# Nanobody substitutions against an antibiotic biosynthesis monooxygenase

The target was an antibiotic biosynthesis monooxygenase from Actinomycetes.

Target sequence: MIFIAVRFTVRSTERDNWLPAVEDFTVATRREPGNVFFDWSSSVENPDQFVLLEAFASAEAGAAHVQSEHFAAAMDRMADLVAETPEIINVEVPGEGWSRMAELQPRTS

Starting nanobody, numbered sequentially along the chain: QLQLVESGGGLVQAGGSMRLSCAASRNVRYIELGWHRQAPGKQRELVAKILGDRPEYADSVKGRFTISRDNTKNTVYLQMNSLKVEDTAVYYCAAHALLIGLTYWGQGTQVTVSS

The predicted pose of the binder on its target:
Amino acid sequence: MIFIAVRFTVRSTERDNWLPAVEDFTVATRREPGNVFFDWSSSVENPDQFVLLEAFASAEAGAAHVQSEHFAAAMDRMADLVAETPEIINVEVPGEGWSRMAELQPRTS
Amino acid sequence: QLQLVESGGGLVQAGGSMRLSCAASRNVRYIELGWHRQAPGKQRELVAKILGDRPEYADSVKGRFTISRDNTKNTVYLQMNSLKVEDTAVYYCAAHALLIGLTYWGQGTQVTVSS
């Protein structure tokens, strides 16, 4: 599995436009057979920052993603919205997705 | 699947010129493209790479080689001028998908520089 974290800094004037602008990209990516997850989060400390956590099952799955039409369209659209080049960390890890942190259980009743 | 096919290699005399082409089977607009070479008994080495419109070159080829790309044709080129016998190698096209940290390779094309 290839795990990727991307940190986007968006222009302050475009902050509220970000999630609507990436909606089609998100839906299309989640339909890829090799996409394991594709999850957006907002930074608590910086309202202009969004973090994308994504994973692809294999090298072939990762290749299919970056070669897709929806990836190219997203890059063209995001270029109008970002304040700087996004930052990435990528790593190949064992496993098939999220595992449970069993140390923490929700209280019942 | 991304496929990379090199062409344009062959035999050339020292001081001559040659242009290599690499056609990608899929969209490479947002991928770093490059050329590497491997001489007999040596390690594969970077020759040139390009991301967007920003080329970078190995010191051994600066001023002699030029990398360029045509995104409408999904093609990257290597113009090689003032060729030396030391430039003799198999030249490989490379596509580096920076987001996922993976490199895709072509089959290679032989360049032979004779004195």
């Amino acid at each position: 599995m290839i795990f990727i974290a991307v940190r986007f800094t968006v222009r302050s004037t475009e902050r509220d436009n970000w999630l609507p602008a990436v909606e089609d990209f998100t839906v299309a990516t989640r339909r890829e057979p090799g996409n394991v997850f594709f999850d957006w989060s907002s930074s608590v400390e910086n309202p202009d920052q969004f973090v994308l956590l994504e994973a692809f099952a294999s090298a072939e799955a990762g290749a299919a993603h970056v070669q897709s039409e929806h990836f190219a369209a997203a890059m063209d659209r995001m270029a109008d919205l970002v304040a700087e080049t996004p930052e990435i960390i990528n790593v190949e890890v064992p496993g098939e997705g999220w595992s449970r942190m069993a140390e923490l259980q929700p209280r019942t009743s | 699947q991304l496929q990379l096919v090199e062409s344009g290699g062959g035999l050339v005399q020292a001081g001559g010129s040659m242009r290599l082409s690499c056609a990608a089977s899929r969209n490479v607009r947002y991928i770093e493209l490059g050329w590497h070479r491997q001489a007999p008994g040596k390690q594969r080495e970077l020759v040139a790479k390009i991301l967007g419109d920003r080329p970078e070159y190995a010191d051994s080829v600066k001023g002699r080689f030029t990398i360029s790309r045509d995104n409408t044709k999904n093609t990257v080129y290597l113009q090689m001028n003032s060729l030396k016998v030391e430039d003799t190698a198999v030249y490989y096209c490379a596509a580096h998908a920076l987001l996922i940290g993976l490199t895709y390779w072509g089959q290679g094309t032989q360049v032979t520089v004779s004195s």

All structures and binding effects described here were computed, not measured in a laboratory.

## Step 1: Leu99Ile+Ile100Thr

Leu99Ile+Ile100Thr, in the binder's CDR3 loop, scored below the starting design. Leu99 had packed against target Ile4, Val66, Phe71 and Ile88 and made a backbone hydrogen bond to Asn90, while Ile100 had met target Ile4 and Gly62. The variant could not be placed reliably, and neither substitution could be blamed alone. The starting design remained the parent, the best design so far.

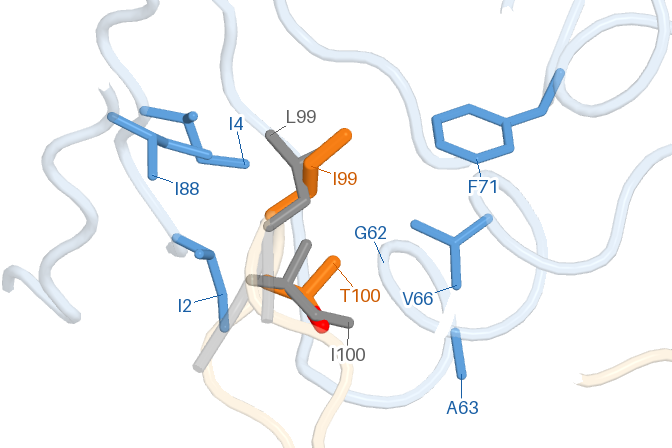
Leu99Ile+Ile100Thr near target Ile4, Gly62, Val66 and Ile88, with old side chains gray, new ones orange and target residues blue. In every panel, a dashed line is a polar contact in that particular model; some don't hold up in repeat predictions, and the text doesn't count them.

## Step 2: Tyr104Ala

Tyr104Ala in CDR3 was predicted to bind about as well as the parent. The tyrosine had rested on Ala63 in a target helix, whereas alanine made no consistent contact. That packing apparently contributed little, and the parent was unchanged.

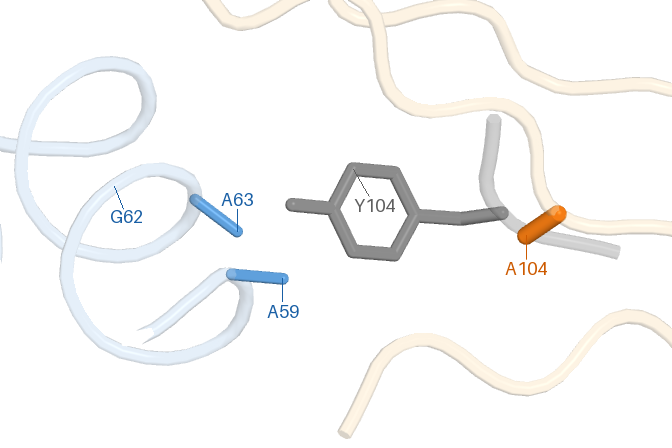
Tyr104Ala beside target Ala59, Gly62 and Ala63.

## Step 3: Ala97Val

Ala97Val in CDR3 outperformed the parent in silico and was carried forward. Alanine had only grazed target Val66, but valine packed against it, probably filling a small hydrophobic gap beside the helix. Elsewhere, binder Ile100 gained contact with target Ala59, although Tyr30 lost its hydrogen bond to target Asp76 and Leu99 lost contact with target Phe71.

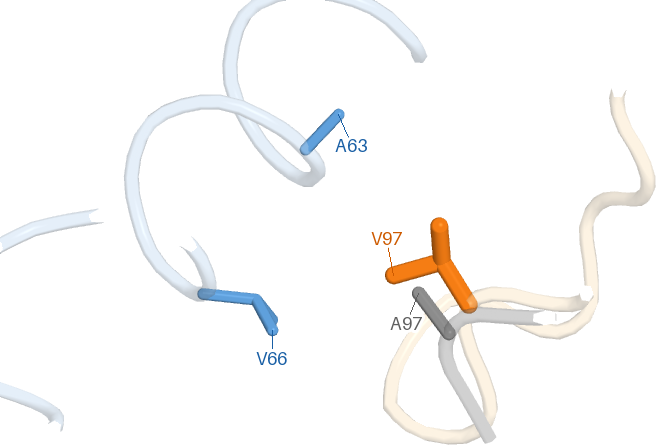
Ala97Val beside target Ala63 and Val66.

## Step 4: Arg29Glu+Ile100Val

Arg29Glu+Ile100Val was predicted to bind far better and became the parent. In CDR1, Arg29 had formed a salt bridge with target Asp76 at the start but no longer held any stable contact, and Glu29 merely brushed target Ala72. Val100 kept isoleucine's contacts with target Ile2, Ala59 and Gly62.

The gains lay elsewhere: binder Asn27 hydrogen-bonded to the backbone of target Gln67, binder Ile31 packed against that glutamine, and Val97 reached target Ala63. The loops may have settled closer to the helix, though this step could not separate the two substitutions.

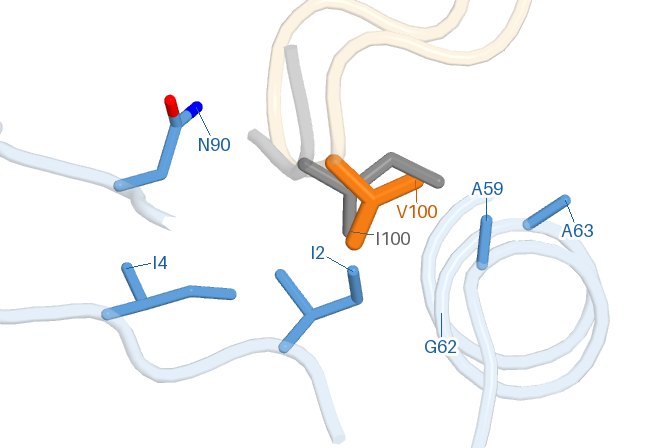
Ile100Val among target Ile2, Ile4, Ala59 and Gly62.

## Step 5: Val97Phe

Val97Phe was expected to hurt binding and was dropped. Phenylalanine kept valine's contacts with target Ala63 and Val66 and added Gln67. However, binder Asn27 lost its hydrogen bond to Gln67, and binder Tyr104 left Ala63. The bulky ring probably gained its contact by displacing its neighbors.

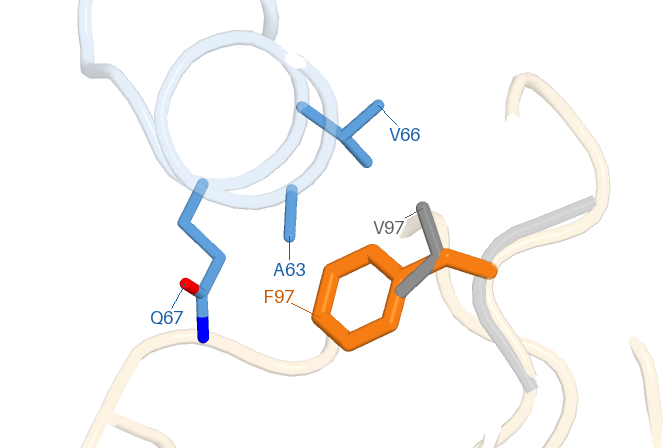
Val97Phe beside target Ala63, Val66 and Gln67.

## Step 6: Leu102Phe

With Leu102Phe in CDR3, the nanobody was less likely to bind, by the model. Leucine had lain against Ala59 and Glu60 on the target helix, while phenylalanine reached only Ala59. A rigid, flat ring may have followed this surface less well, and leucine stayed.

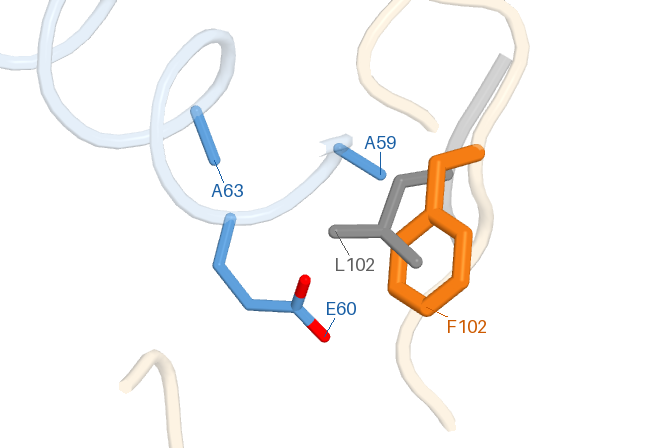
Leu102Phe near target Ala59, Glu60 and Ala63.

## Step 7: Leu99Ile+Tyr104Ile

Leu99Ile+Tyr104Ile underperformed in silico and was set aside. Ile99 still touched target Ile4 and Val66 and added Ile88, but lacked the backbone hydrogen bond to Asn90. Ile104 did not keep tyrosine's contact with target Ala63, and Leu102 lost target Glu60. Since position 104 had tolerated alanine, suspicion fell on Leu99Ile, although it was not tested alone.

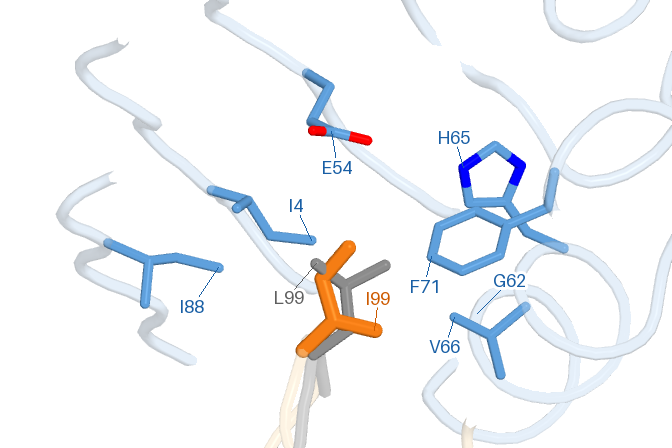
Leu99Ile among target Ile4, Val66, Phe71 and Ile88.

## Step 8: Val100Thr

Val100Thr scored far below the parent and was discarded. Threonine retained target Ile2 and Gly62 but lost Ala59, while binder Val97 and Leu102 lost target Ala63 and Glu60, respectively. Threonine resembles valine in shape, with a hydroxyl replacing a methyl group, so the likely penalty was burying a polar group against a nonpolar patch.

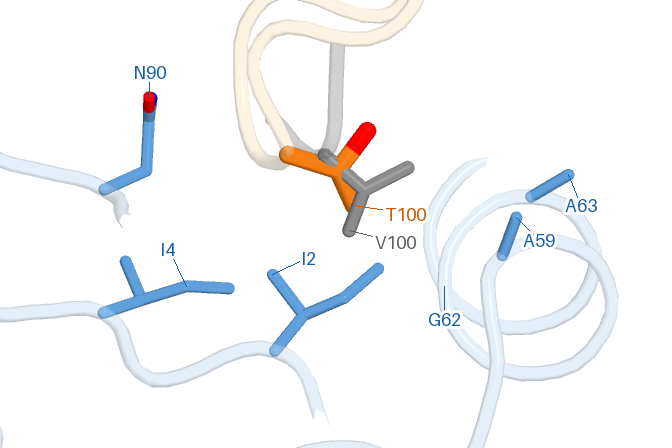
Val100Thr among target Ile2, Ala59 and Gly62.

## Step 9: Leu99Asp

Leu99Asp was predicted to bind far worse and was not kept. No reliable bound arrangement emerged, so the new contacts were unknown. Leucine had lain against target Ile4 and Val66, hydrophobic residues that would offer little compensation for stripping water from a charged aspartate.

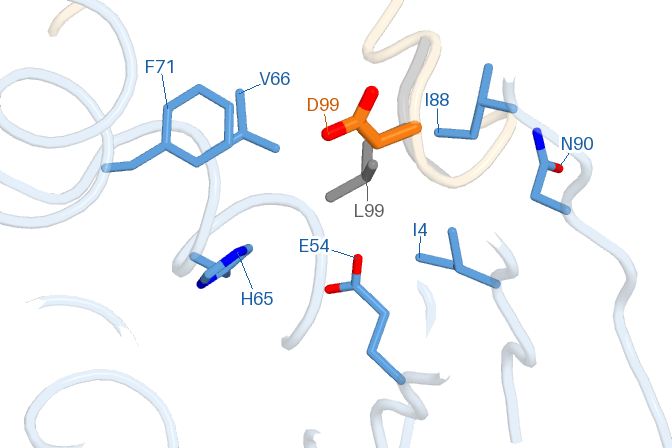
Leu99Asp near target Ile4, Glu54, Val66 and Asn90.

## Step 10: Gly101His

Gly101His in CDR3 scored about level with the parent and was not adopted. Glycine had scarcely reached Asn90 on a target strand, whereas histidine packed against it and formed a hydrogen bond. Binder Asn27 meanwhile lost its hydrogen bond to target Gln67, perhaps cancelling the gain.

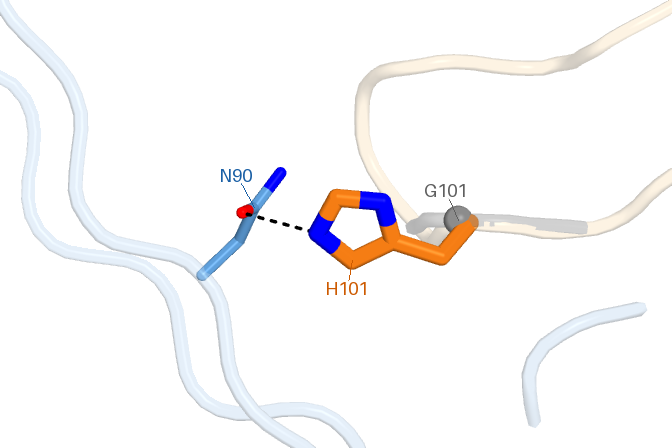
Gly101His beside target Asn90.

## Step 11: Leu99Ile+Leu102Ala

Leu99Ile+Leu102Ala was expected to hurt binding, so the parent stood. Ile99 again added target Ile88, this time keeping the backbone hydrogen bond to Asn90. Ala102 lost target Glu60 and only skimmed Ala59, which binder Val100 also ceased to pack against. Thinner coverage of the helix was a plausible cause, but neither substitution was isolated.

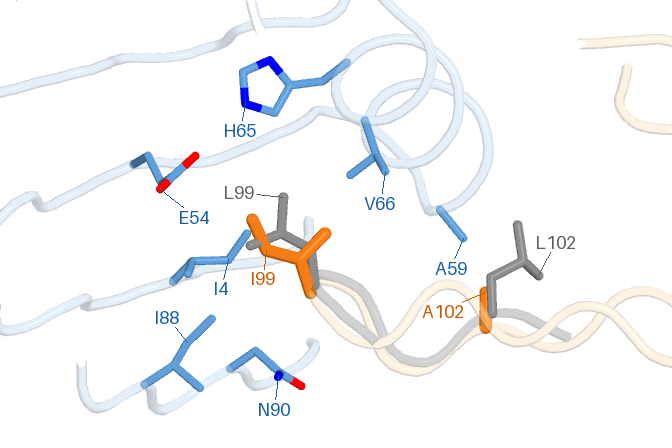
Leu99Ile+Leu102Ala near target Ile4, Ala59, Val66, Ile88 and Asn90.

## Step 12: Gly101Asn

Gly101Asn made the nanobody more likely to bind, by the model, and was carried forward. Like glycine, asparagine made only glancing contact with target Asn90, so the contacts did not explain the gain.

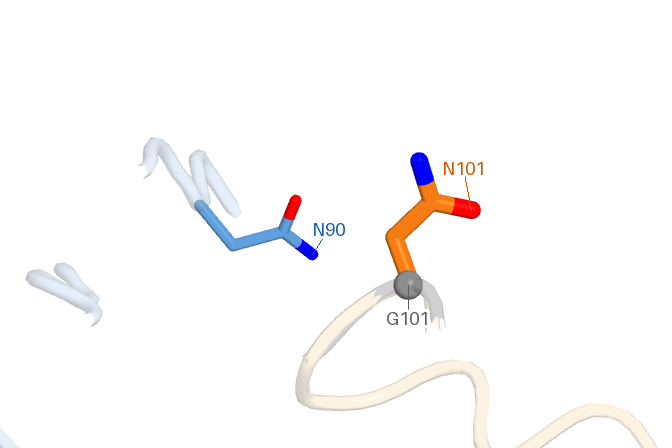
Gly101Asn beside target Asn90.

## Step 13: Val97Ile

Val97Ile underperformed the new parent in silico. Isoleucine preserved the packing against target Ala63 and Val66, but binder Asn27 lost its hydrogen bond to target Gln67, and Tyr104 lost target Ala63. Phenylalanine had brought the same losses, suggesting little room for anything larger than valine, which was retained.

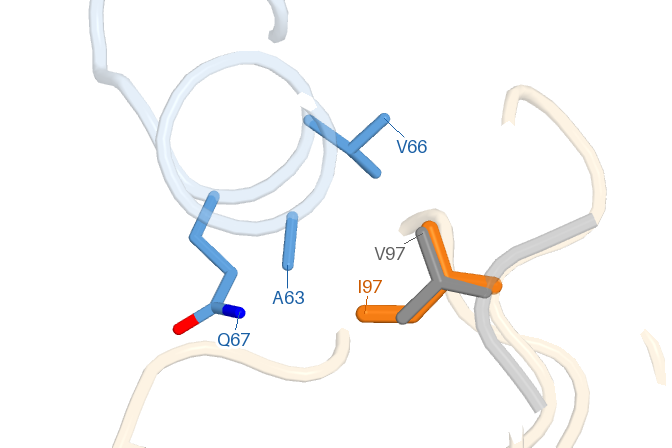
Val97Ile beside target Ala63, Val66 and Gln67.

## Step 14: Leu99Met+Val100Trp

Leu99Met+Val100Trp scored far below the parent and was rejected. Leu99 and Val100 had together covered target Ile2, Ile4, Ala59, Gly62 and Val66, but the variant had no dependable placement. Tryptophan was plausibly too large for this site between strand and helix, though methionine may also have contributed.

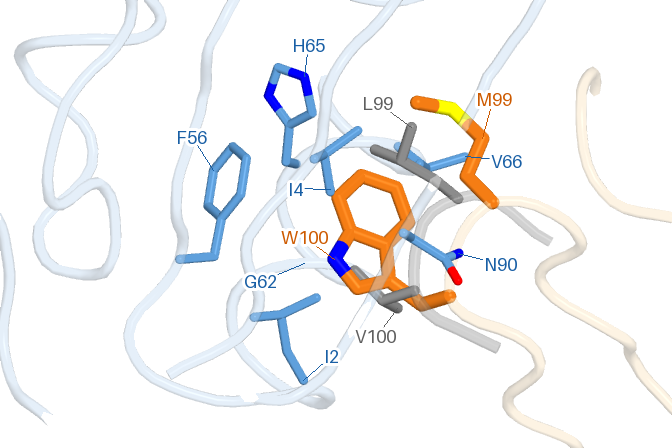
Leu99Met+Val100Trp among target Ile2, Ile4, Phe56, Gly62 and Val66.

## Step 15: Arg26Asn+Leu98Ile

Arg26Asn+Leu98Ile was expected to make little difference and was not carried forward. In CDR1, Asn26 replaced arginine's packing against target Gln67 with a hydrogen bond. In CDR3, Ile98 kept leucine's backbone hydrogen bond to target Asn90, an interaction that need not depend on the side chain.

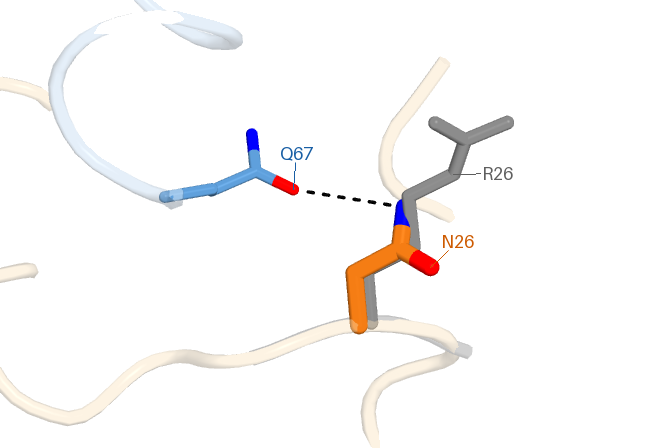
Arg26Asn beside target Gln67.

## Step 16: Val100Ile

The reversion Val100Ile was predicted to bind worse, and valine stayed. Isoleucine kept target Ile2, Ala59 and Gly62 and added Ala63, but binder Leu102 lost target Glu60. The extra carbon may have crowded the loop. This suggested that valine had supplied at least part of the gain in step 4.

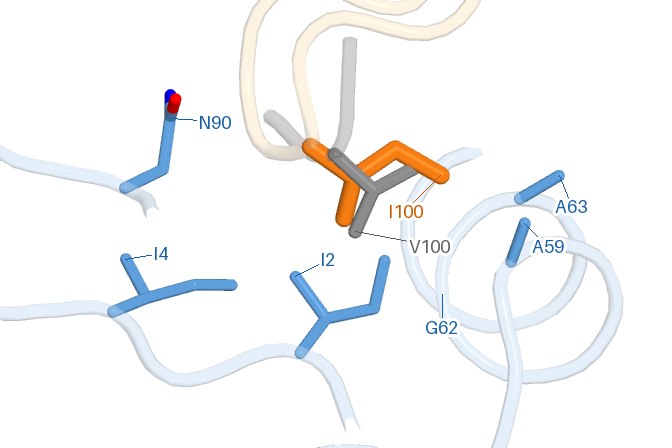
Val100Ile among target Ile2, Ala59, Gly62 and Ala63.

## The final design and the target's preferences

The best design carried Arg29Glu+Ala97Val+Ile100Val+Gly101Asn. It was predicted to bind far better than the start, with a confidently modelled interface.

Final sequence: QLQLVESGGGLVQAGGSMRLSCAASRNVEYIELGWHRQAPGKQRELVAKILGDRPEYADSVKGRFTISRDNTKNTVYLQMNSLKVEDTAVYYCAAHVLLVNLTYWGQGTQVTVSS

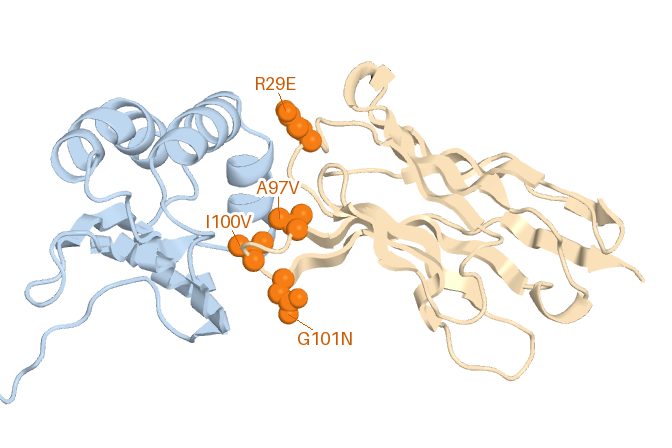
The final complex, with the target pale blue, the binder pale orange and side chains that differ from the start as orange spheres.

The predictions favored a CDR3 that laid closely sized aliphatic side chains against the target's helix and neighboring strands. Valine did best at binder position 97, against target Ala63 and Val66, and at position 100, against target Ile2, Ala59 and Gly62. Leucine was favored at 99, against target Ile4 and Val66, and at 102, against target Ala59 and Glu60. Asparagine was preferred at 101 for unclear reasons, while positions 26, 98 and 104 each tolerated a replacement.

Around this core, the backbones of binder residues 98 and 99 hydrogen-bonded to target Asn90. In CDR1, Arg26, Asn27 and Ile31 engaged target Gln67, and Tyr30 covered target Phe71, Ala72 and Met75. The predictions argued against charge at 99, polarity at 100, anything larger than valine at 97 or 100, and an aromatic ring at 102. Added local contact tended not to pay when neighboring residues lost theirs.